# Side-chain swaps in a minibinder against a STAS/SEC14 domain protein

The target was a STAS/SEC14 domain-containing protein from Acidobacteriota.

Target sequence: MGSGSSPYELILESRGDYLYARVTAEKIDPRSATEYLQRIAAACSKENIGKVLIDRRIPMMMSDADNYLLILDMTRFLGHKKIAFVNPFDEINAKMDLSEVMSRNRNAPYRVFKTEEAAVRWLEDDDSIDHDLHSSDA

Starting binder sequence: EEEELRELFRSYSPRALRALLLTGLKVVASEESTAEHRERAAIAIRALYKVGRQRGDISARFVSIARDFTRGWAGARTQEQARVVARRMLRRMQ

The predicted pose of the binder on its target:
Amino acid sequence: MGSGSSPYELILESRGDYLYARVTAEKIDPRSATEYLQRIAAACSKENIGKVLIDRRIPMMMSDADNYLLILDMTRFLGHKKIAFVNPFDEINAKMDLSEVMSRNRNAPYRVFKTEEAAVRWLEDDDSIDHDLHSSDA
Amino acid sequence: EEEELRELFRSYSPRALRALLLTGLKVVASEESTAEHRERAAIAIRALYKVGRQRGDISARFVSIARDFTRGWAGARTQEQARVVARRMLRRMQ
Repeated sequence: MGSGSSPYELILESRGDYLYARVTAEKIDPRSATEYLQRIAAACSKENIGKVLIDRRIPMMMSDADNYLLILDMTRFLGHKKIAFVNPFDEINAKMDLSEVMSRNRNAPYRVFKTEEAAVRWLEDDDSIDHDLHSSDA
Repeated sequence: EEEELRELFRSYSPRALRALLLTGLKVVASEESTAEHRERAAIAIRALYKVGRQRGDISARFVSIARDFTRGWAGARTQEQARVVARRMLRRMQ
């Protein structure tokens, strides 16, 4: 029985074409990560929104294990939605072999960006190429 | 859950599938993982085995590791035994 405080703060904001979600914590465990994704998925269903920007304000490095569980949760809860993570700790993400490999796969369940501006551009730009089913050889 | 993962994995490159197998084994091996998360990783690894055995571009080594993990997981009676199985498979991927 530790403290009764919430392990994270989640702020949700409908921005028309996409849902903005900000997750803030000093650190987060995998169970809490699953929980906030479920809450985001519920909000997307309620608002009938297919695009999500997840502004992750958690300075702790996202390990390959965390990333793996995220992929499983994204597949189950967020299905075919277009999902951008914003992580201002970008050099931390560059150490994650799984995230790097998945970002080169067109069927990856999410993509990671250093800034919100880059994420929004991708979320909006992909509307014109959402019929692009061929994989890039690059 | 398993069927959804198999459908997703069928379109993944061999490199992506290998990364998923490696990372799934790390989740099972980690002391920080919950029993529930280990079970979910094990389900994902079973999906990787089933997809990998159907694809001609996936190495026999990948398939045997995923299969042997799945068998060892089924026989594990404790979290520590499950972690031992996963660590053994990680050494084989090296």

All structures and outcomes here came from computational prediction, and real binding may differ.

## Lysine for Leu20, isoleucine for Arg40

The first variant put lysine in place of Leu20 and isoleucine in place of Arg40. Leu20, in the binder's second helix, had rested against the target's Tyr68 and Leu98. Arg40, in the third, had touched the target's Leu72 and formed a salt bridge with its Asp73, close to its like-charged Arg76.

Together, the swaps were predicted to disfavor binding strongly, and the starting design remained the current lead. The variant could not be placed reliably on the target. Adding charge at a hydrophobic contact and removing a salt bridge could each have contributed.

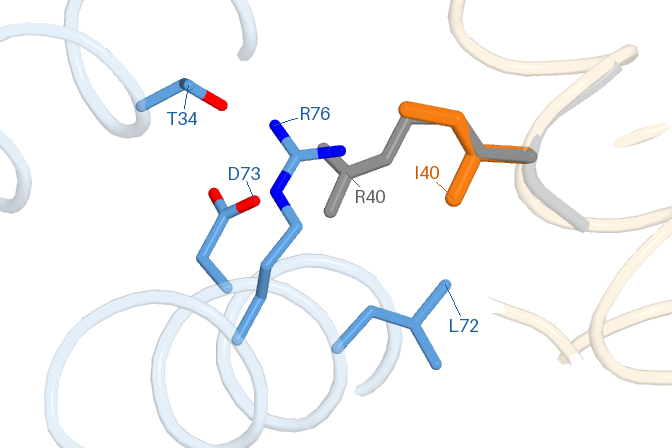
Isoleucine in place of Arg40, laid onto the earlier pose near the target's Leu72, Asp73 and Arg76, with the old side chain gray, the new one orange and target residues blue. Dashes in these pictures mark polar contacts in a single prediction; a bond that most other predictions lack is treated as absent in the text.

## Lysine for Leu20

Lysine in place of Leu20 was next tried alone, at the binder's contact with the target's Tyr68 and Leu98.

With this swap, the binder was predicted to hold the target more loosely, and the lead stood. Again no dependable pose emerged. Burying a charge among hydrophobic groups was probably costly, and the steeper decline of the pair suggested that isoleucine at 40 had added harm.

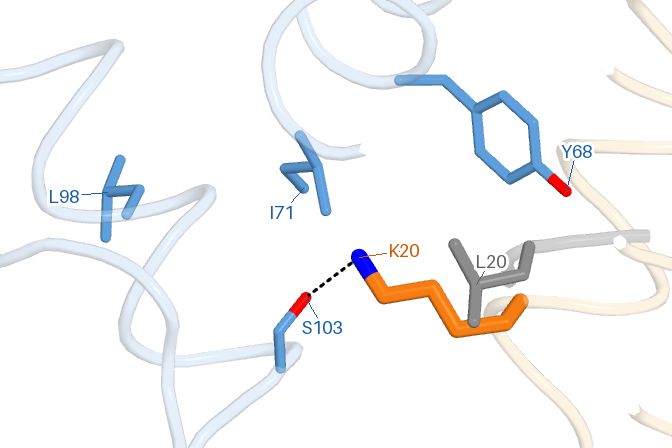
Lysine in place of Leu20, with the target's Tyr68, Ile71 and Leu98.

## Glutamine for Tyr12

This variant carried glutamine in place of Tyr12, a binder loop residue that lay against the target's Met102, Asn105 and Asn107.

The predicted outcome for binding was essentially no change, and the swap was not kept. Glutamine only grazed the target's Val101 and Asn107, while the binder's Arg15 and Ala19 lost touch with Val101. These contacts apparently contributed little in this pose.

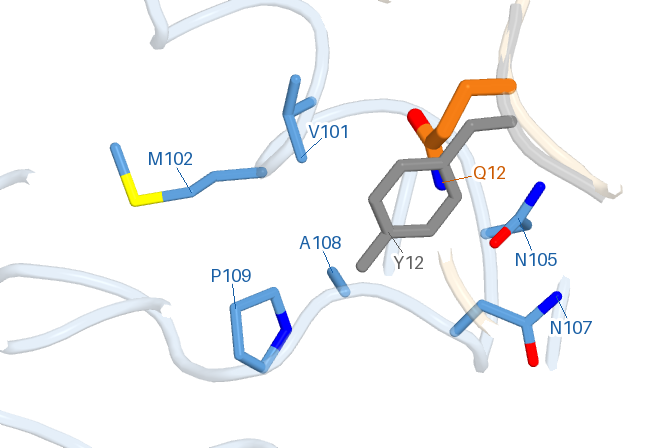
Glutamine in place of Tyr12, with the target's Val101, Met102, Asn105 and Asn107.

## Phenylalanine for Ala19, glycine for Thr23

The binder's second helix received phenylalanine in place of Ala19 and glycine in place of Thr23. Alanine had touched the target's Leu98 and Val101, and threonine its Asp64, Tyr68 and Leu98.

Once both were introduced, predicted binding improved greatly, and this variant became the current lead. The pose shifted, with phenylalanine against the target's Val101 and glycine just brushing its Tyr68. The binder's first helix gained contacts with the target's Arg76 and Gly79, including a salt bridge from binder Glu4 to Arg76, although contacts elsewhere were lost. Redistributing bulk may have let the binder settle better, but neither swap could be credited alone.

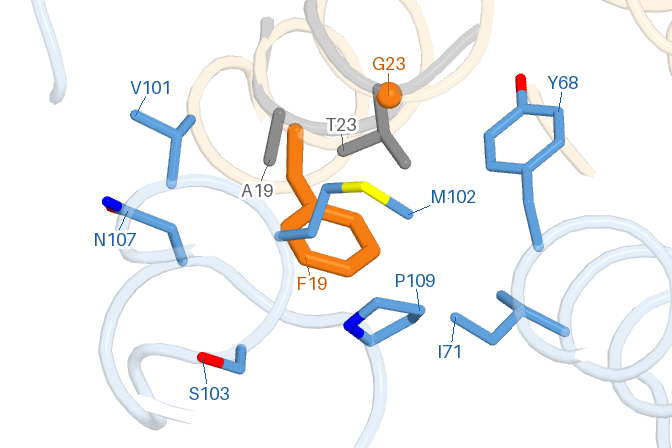
Phenylalanine and glycine in place of Ala19 and Thr23, with the old binder laid onto the new pose near the target's Tyr68, Ile71 and Val101.

## Tyrosine for Ala16

The next swap put tyrosine in place of Ala16, a residue in the binder's second helix with no lasting target contact.

Tyrosine here was predicted to favor binding, and it joined the lead. It lay against the target's Ala108 and Pro109, and the binder's Tyr12 also reached Pro109. Aromatic rings pack well against proline, so the gain plausibly came from covering a loop surface beyond alanine's reach.

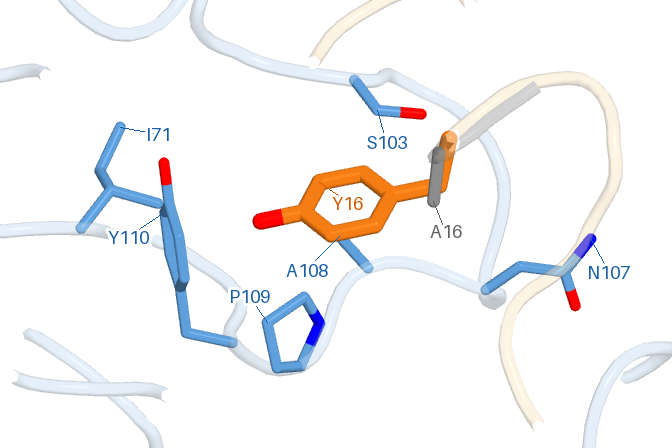
Tyrosine in place of Ala16, with the old binder laid onto the new pose near the target's Ala108, Pro109 and Tyr110.

## Alanine for Phe19, threonine for Gly23

Alanine in place of Phe19 and threonine in place of Gly23 restored the binder's original residues while retaining Tyr16. Phenylalanine had been touching the target's Ile71 and Val101, and glycine had skimmed its Tyr68.

The resulting binder was expected to bind much as before, so the lead kept Phe19 and Gly23. Alanine and the binder's Tyr16 both met the target's Leu98, and threonine met its Tyr68. The earlier large gain evidently depended on context; perhaps Tyr16 now supplied enough anchoring to make the pair dispensable.

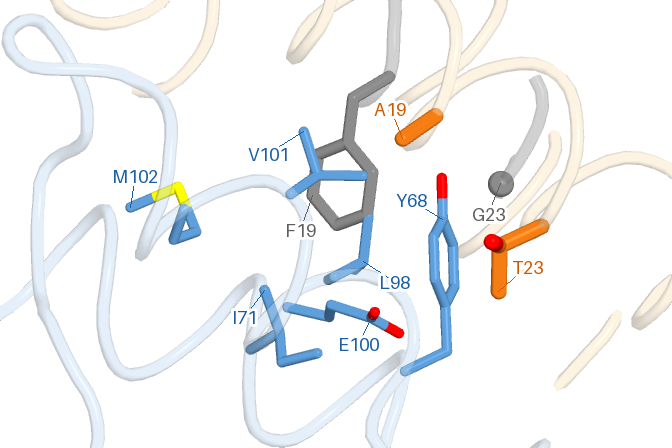
Alanine and threonine in place of Phe19 and Gly23, with the target's Tyr68, Ile71, Leu98 and Val101.

## Lysine for Glu4, phenylalanine for Leu22

This variant combined lysine in place of Glu4 with phenylalanine in place of Leu22. Glu4, in the binder's first helix, had formed a salt bridge with the target's Arg76, and Leu22, in the second, had touched its Glu100.

The predicted result was a steep decline in binding, and both swaps were dropped. Lysine still lay against the target's Arg76, but without the salt bridge, while phenylalanine found no stable contact. Bringing two positive charges together was a likely cause, though the swaps were not tested separately.

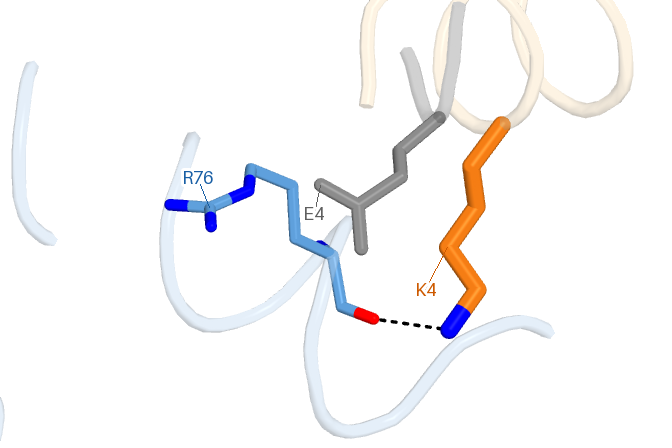
Lysine in place of Glu4, with the target's Arg76.

## Valine for Leu5

The binder's first helix was given valine in place of Leu5, which had leaned on the target's Thr75 and Arg76.

With valine introduced, predicted binding weakened, and leucine stayed. Valine reached only Arg76, and the binder's Ala41 lost contact with the target's Tyr68. The shorter, beta-branched side chain probably filled the space less well, and it is also less suited to a helix.

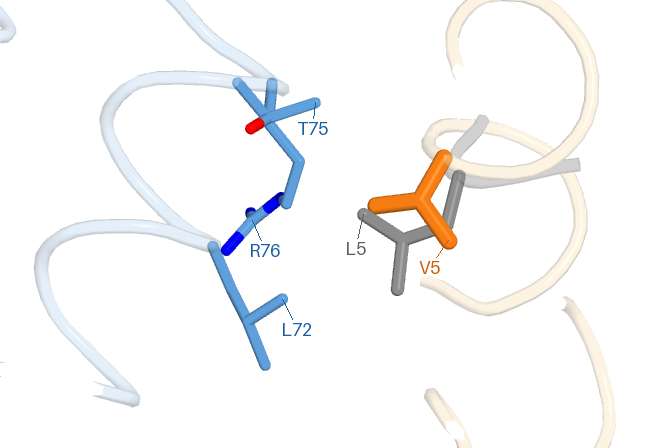
Valine in place of Leu5, with the target's Leu72, Thr75 and Arg76.

## Glutamine for Arg40

Here the binder carried glutamine in place of Arg40, which had touched the target's Leu69 and paired with its Asp73.

The swap was predicted to disfavor binding strongly and was discarded. Glutamine scarcely reached Leu69 and made no bridge to Asp73, and the salt bridge between binder Glu4 and target Arg76 vanished too. As with isoleucine earlier, arginine's length and charge were probably missed, despite the positive Arg76 nearby.

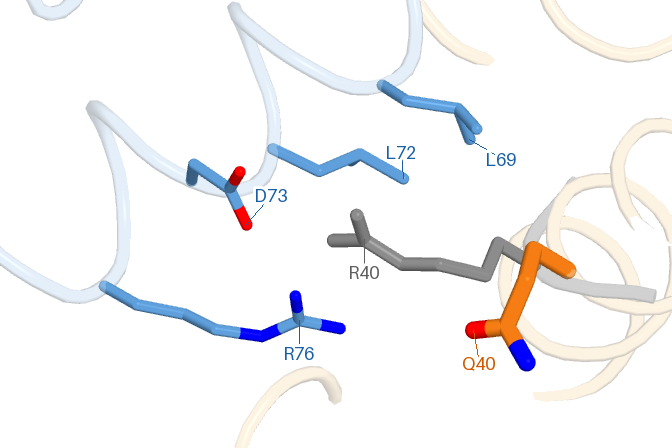
Glutamine in place of Arg40, with the target's Leu69, Asp73 and Arg76.

## Proline for Leu8

Proline was put in place of Leu8, where the binder's first helix met the target's Thr75, Gly79 and His80.

The binder was then predicted to grip the target more tightly, and this variant became the current lead. Proline retained the Thr75 and Gly79 contacts. Elsewhere, the binder's Leu5, Phe9 and Tyr16 gained contact with the target's Leu72, Thr75 and Tyr110, respectively. Proline usually disrupts helices, but here its compact ring may have allowed its neighbors a closer approach.

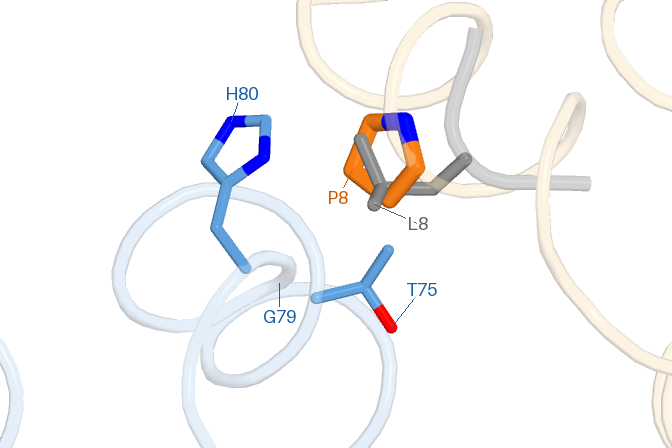
Proline in place of Leu8, with the target's Thr75, Gly79 and His80.

## Serine for Glu7

This variant had serine in place of Glu7, which made no persistent target contact from the binder's first helix.

The computed outcome was little change in binding, and the lead stood. Serine formed a hydrogen bond with the target's His80, which the binder's Pro8 now touched too. An exposed hydrogen bond largely replaces one made with water, which may explain the lack of benefit.

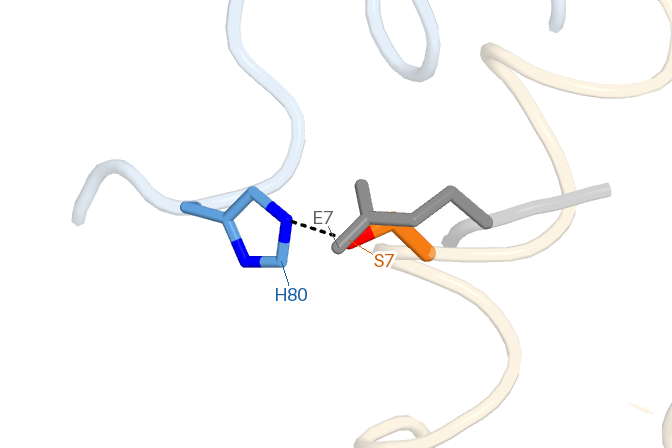
Serine in place of Glu7, with the target's His80.

## Arginine for Pro8

The next swap put arginine in place of Pro8, the binder residue seated against the target's Thr75 and Gly79.

Once arginine was introduced, modelled binding weakened, so proline was retained. Arginine kept both contacts and added hydrogen bonds to the target's His80 and Thr75 backbone, but binder Tyr16 lost target Tyr110. Leucine had also lacked that distant contact, suggesting that a compact residue at 8 seated the whole binder better.

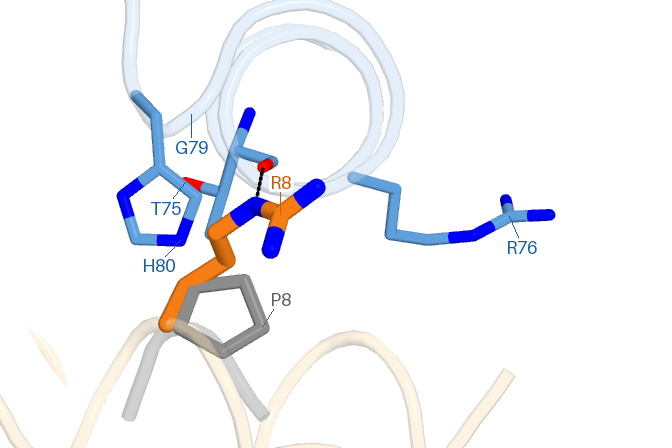
Arginine in place of Pro8, with the target's Thr75, Gly79 and His80.

## Tyrosine for Glu7

Position 7 of the binder was revisited with tyrosine in place of Glu7, which had no regular partner on the target.

This swap was predicted to disfavor binding sharply and was not adopted. The ring lay on the target's Leu72 and Arg76, while the binder's Glu4 lost its salt bridge to Arg76 and its Leu5 lost Leu72. Since serine had been tolerated, the likely problem was bulk displacing useful neighbors.

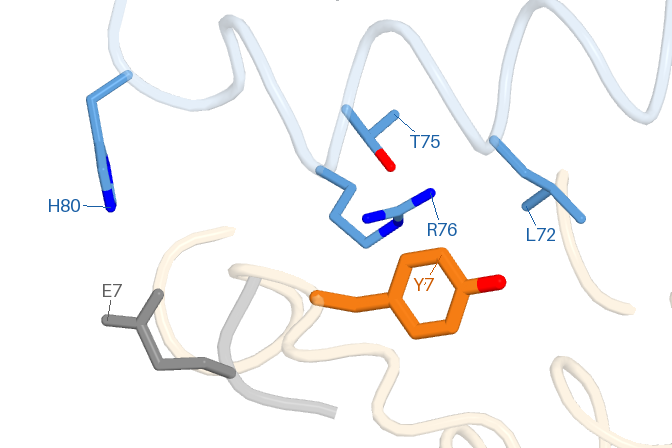
Tyrosine in place of Glu7, with the target's Leu72 and Arg76.

## Methionine for Tyr16, tyrosine for Gly24

The binder's second helix received methionine in place of Tyr16 and tyrosine in place of Gly24. Tyr16 had covered the target's Ala108, Pro109 and Tyr110, and the backbone of Gly24 had hydrogen-bonded to its Tyr68.

This variant was expected to bind far more loosely, and the lead was unchanged. Methionine touched the target's Met102, Asn105 and Pro109. The new tyrosine lay against the target's Tyr68 and Leu72 and bonded to the Tyr68 backbone, but the binder's Leu20 lost its own backbone bond to Tyr68. Losing the ring at 16, crowding at 24, or both could have been responsible.

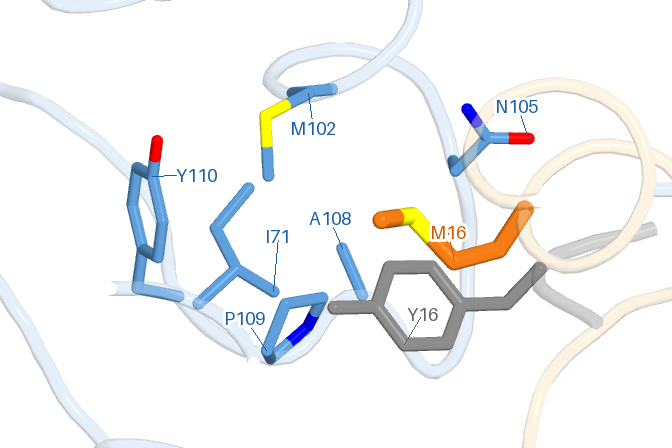
Methionine in place of Tyr16, with the target's Met102, Asn105, Pro109 and Tyr110.

## Glutamine for Arg15

This variant placed glutamine at Arg15, in the binder's second helix, where arginine had only grazed the target's Asn105.

Predicted binding showed no real change, and the swap was left out. Glutamine rested against the target's Arg106 instead. This position seemed peripheral, with little need for a charge.

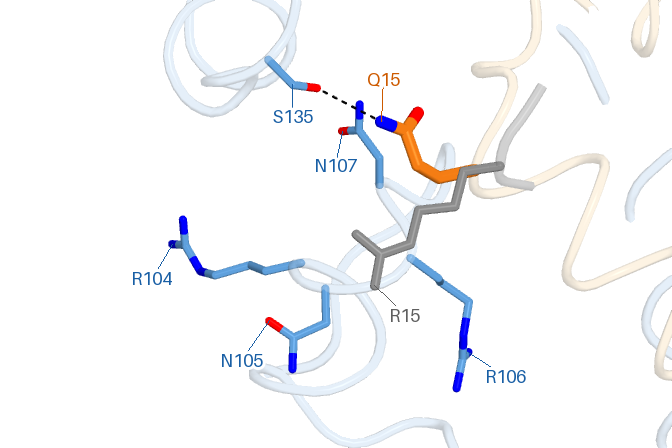
Glutamine in place of Arg15, with the target's Asn105 and Arg106.

## Valine for His37, tyrosine for Ala41

The binder's third helix was given valine in place of His37 and tyrosine in place of Ala41. Histidine had touched the target's Ala65 and Leu69 and hydrogen-bonded to its Asp66, while alanine had sat against its Tyr68.

With both introduced, predicted binding weakened greatly, and neither was kept. Valine hardly reached the target's Leu69. Tyrosine made extensive contact with the target's Tyr68, Leu69 and Leu72, yet the backbones of binder Leu20 and Gly24 lost their bonds to Tyr68. The ring may have wedged the surfaces apart, though losing histidine could have mattered as much.

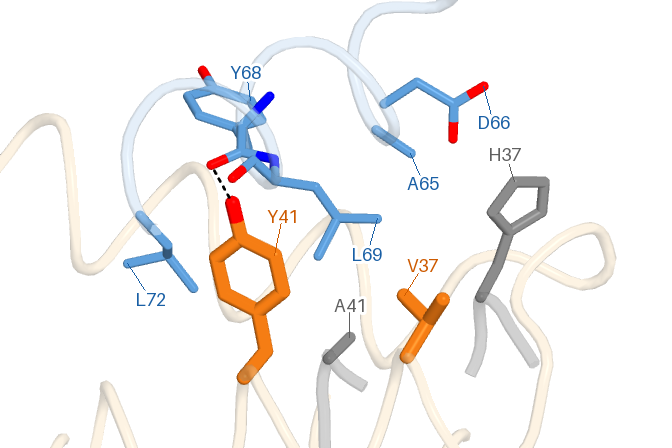
Valine and tyrosine in place of His37 and Ala41, with the target's Ala65, Asp66, Tyr68, Leu69 and Leu72.

## Proline for Ser13

Proline was put in place of Ser13, a binder loop residue touching the target's Asn107.

The swap had a roughly neutral influence on predicted binding and was not carried forward. Proline touched the target's Asn107 and Leu133, and the binder's Arg15 also reached Asn107. The loop apparently accommodated the ring without profiting from it.

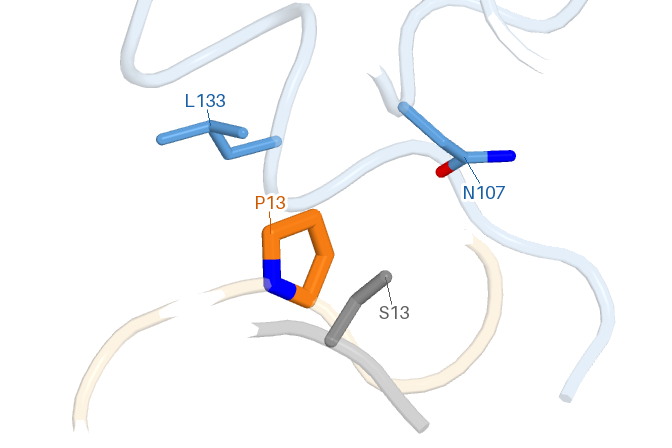
Proline in place of Ser13, with the target's Asn107 and Leu133.

## The final design and what the target wanted

The best design carried Pro8, Tyr16, Phe19 and Gly23. It was predicted to bind far better than the starting design, with a confidently modelled interface.

Final binder sequence: EEEELREPFRSYSPRYLRFLLLGGLKVVASEESTAEHRERAAIAIRALYKVGRQRGDISARFVSIARDFTRGWAGARTQEQARVVARRMLRRMQ

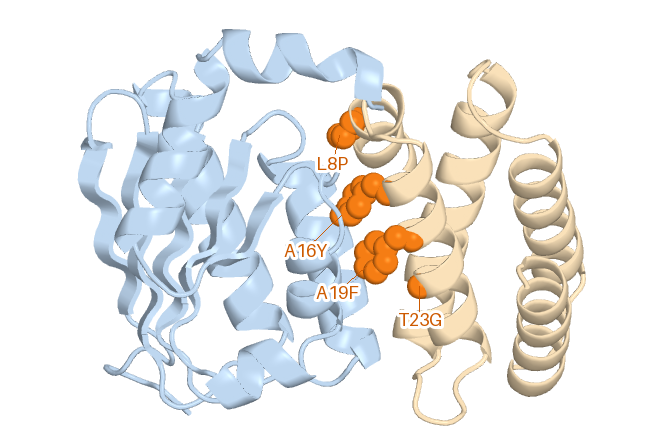
The whole final complex, with the target pale blue, the binder pale orange and side chains that differ from the start as orange spheres.

The predictions favored a binder lying along the target's helix from Ala65 to Arg76, with charges matched. The clearest requirement was arginine at binder position 40, facing the target's Asp73. Glutamate at 4, facing the target's Arg76, also appeared useful. Packing was best served by leucine at binder position 5, a compact proline at 8, and tyrosine at 16 over the target's Ala108 to Tyr110. Phe19 and Gly23 helped as a pair but were replaceable once Tyr16 was present, and binder positions 12, 13 and 15 tolerated the swaps tried.

The predictions disfavored lysine in place of the binder's hydrophobic Leu20 and a bulky ring at 7. On the weaker evidence of paired swaps, they also favored keeping the binder's His37 and small residues at 24 and 41, beside the target's Tyr68. Added contacts were no guide in themselves, since large side chains repeatedly gained them while existing ones were lost.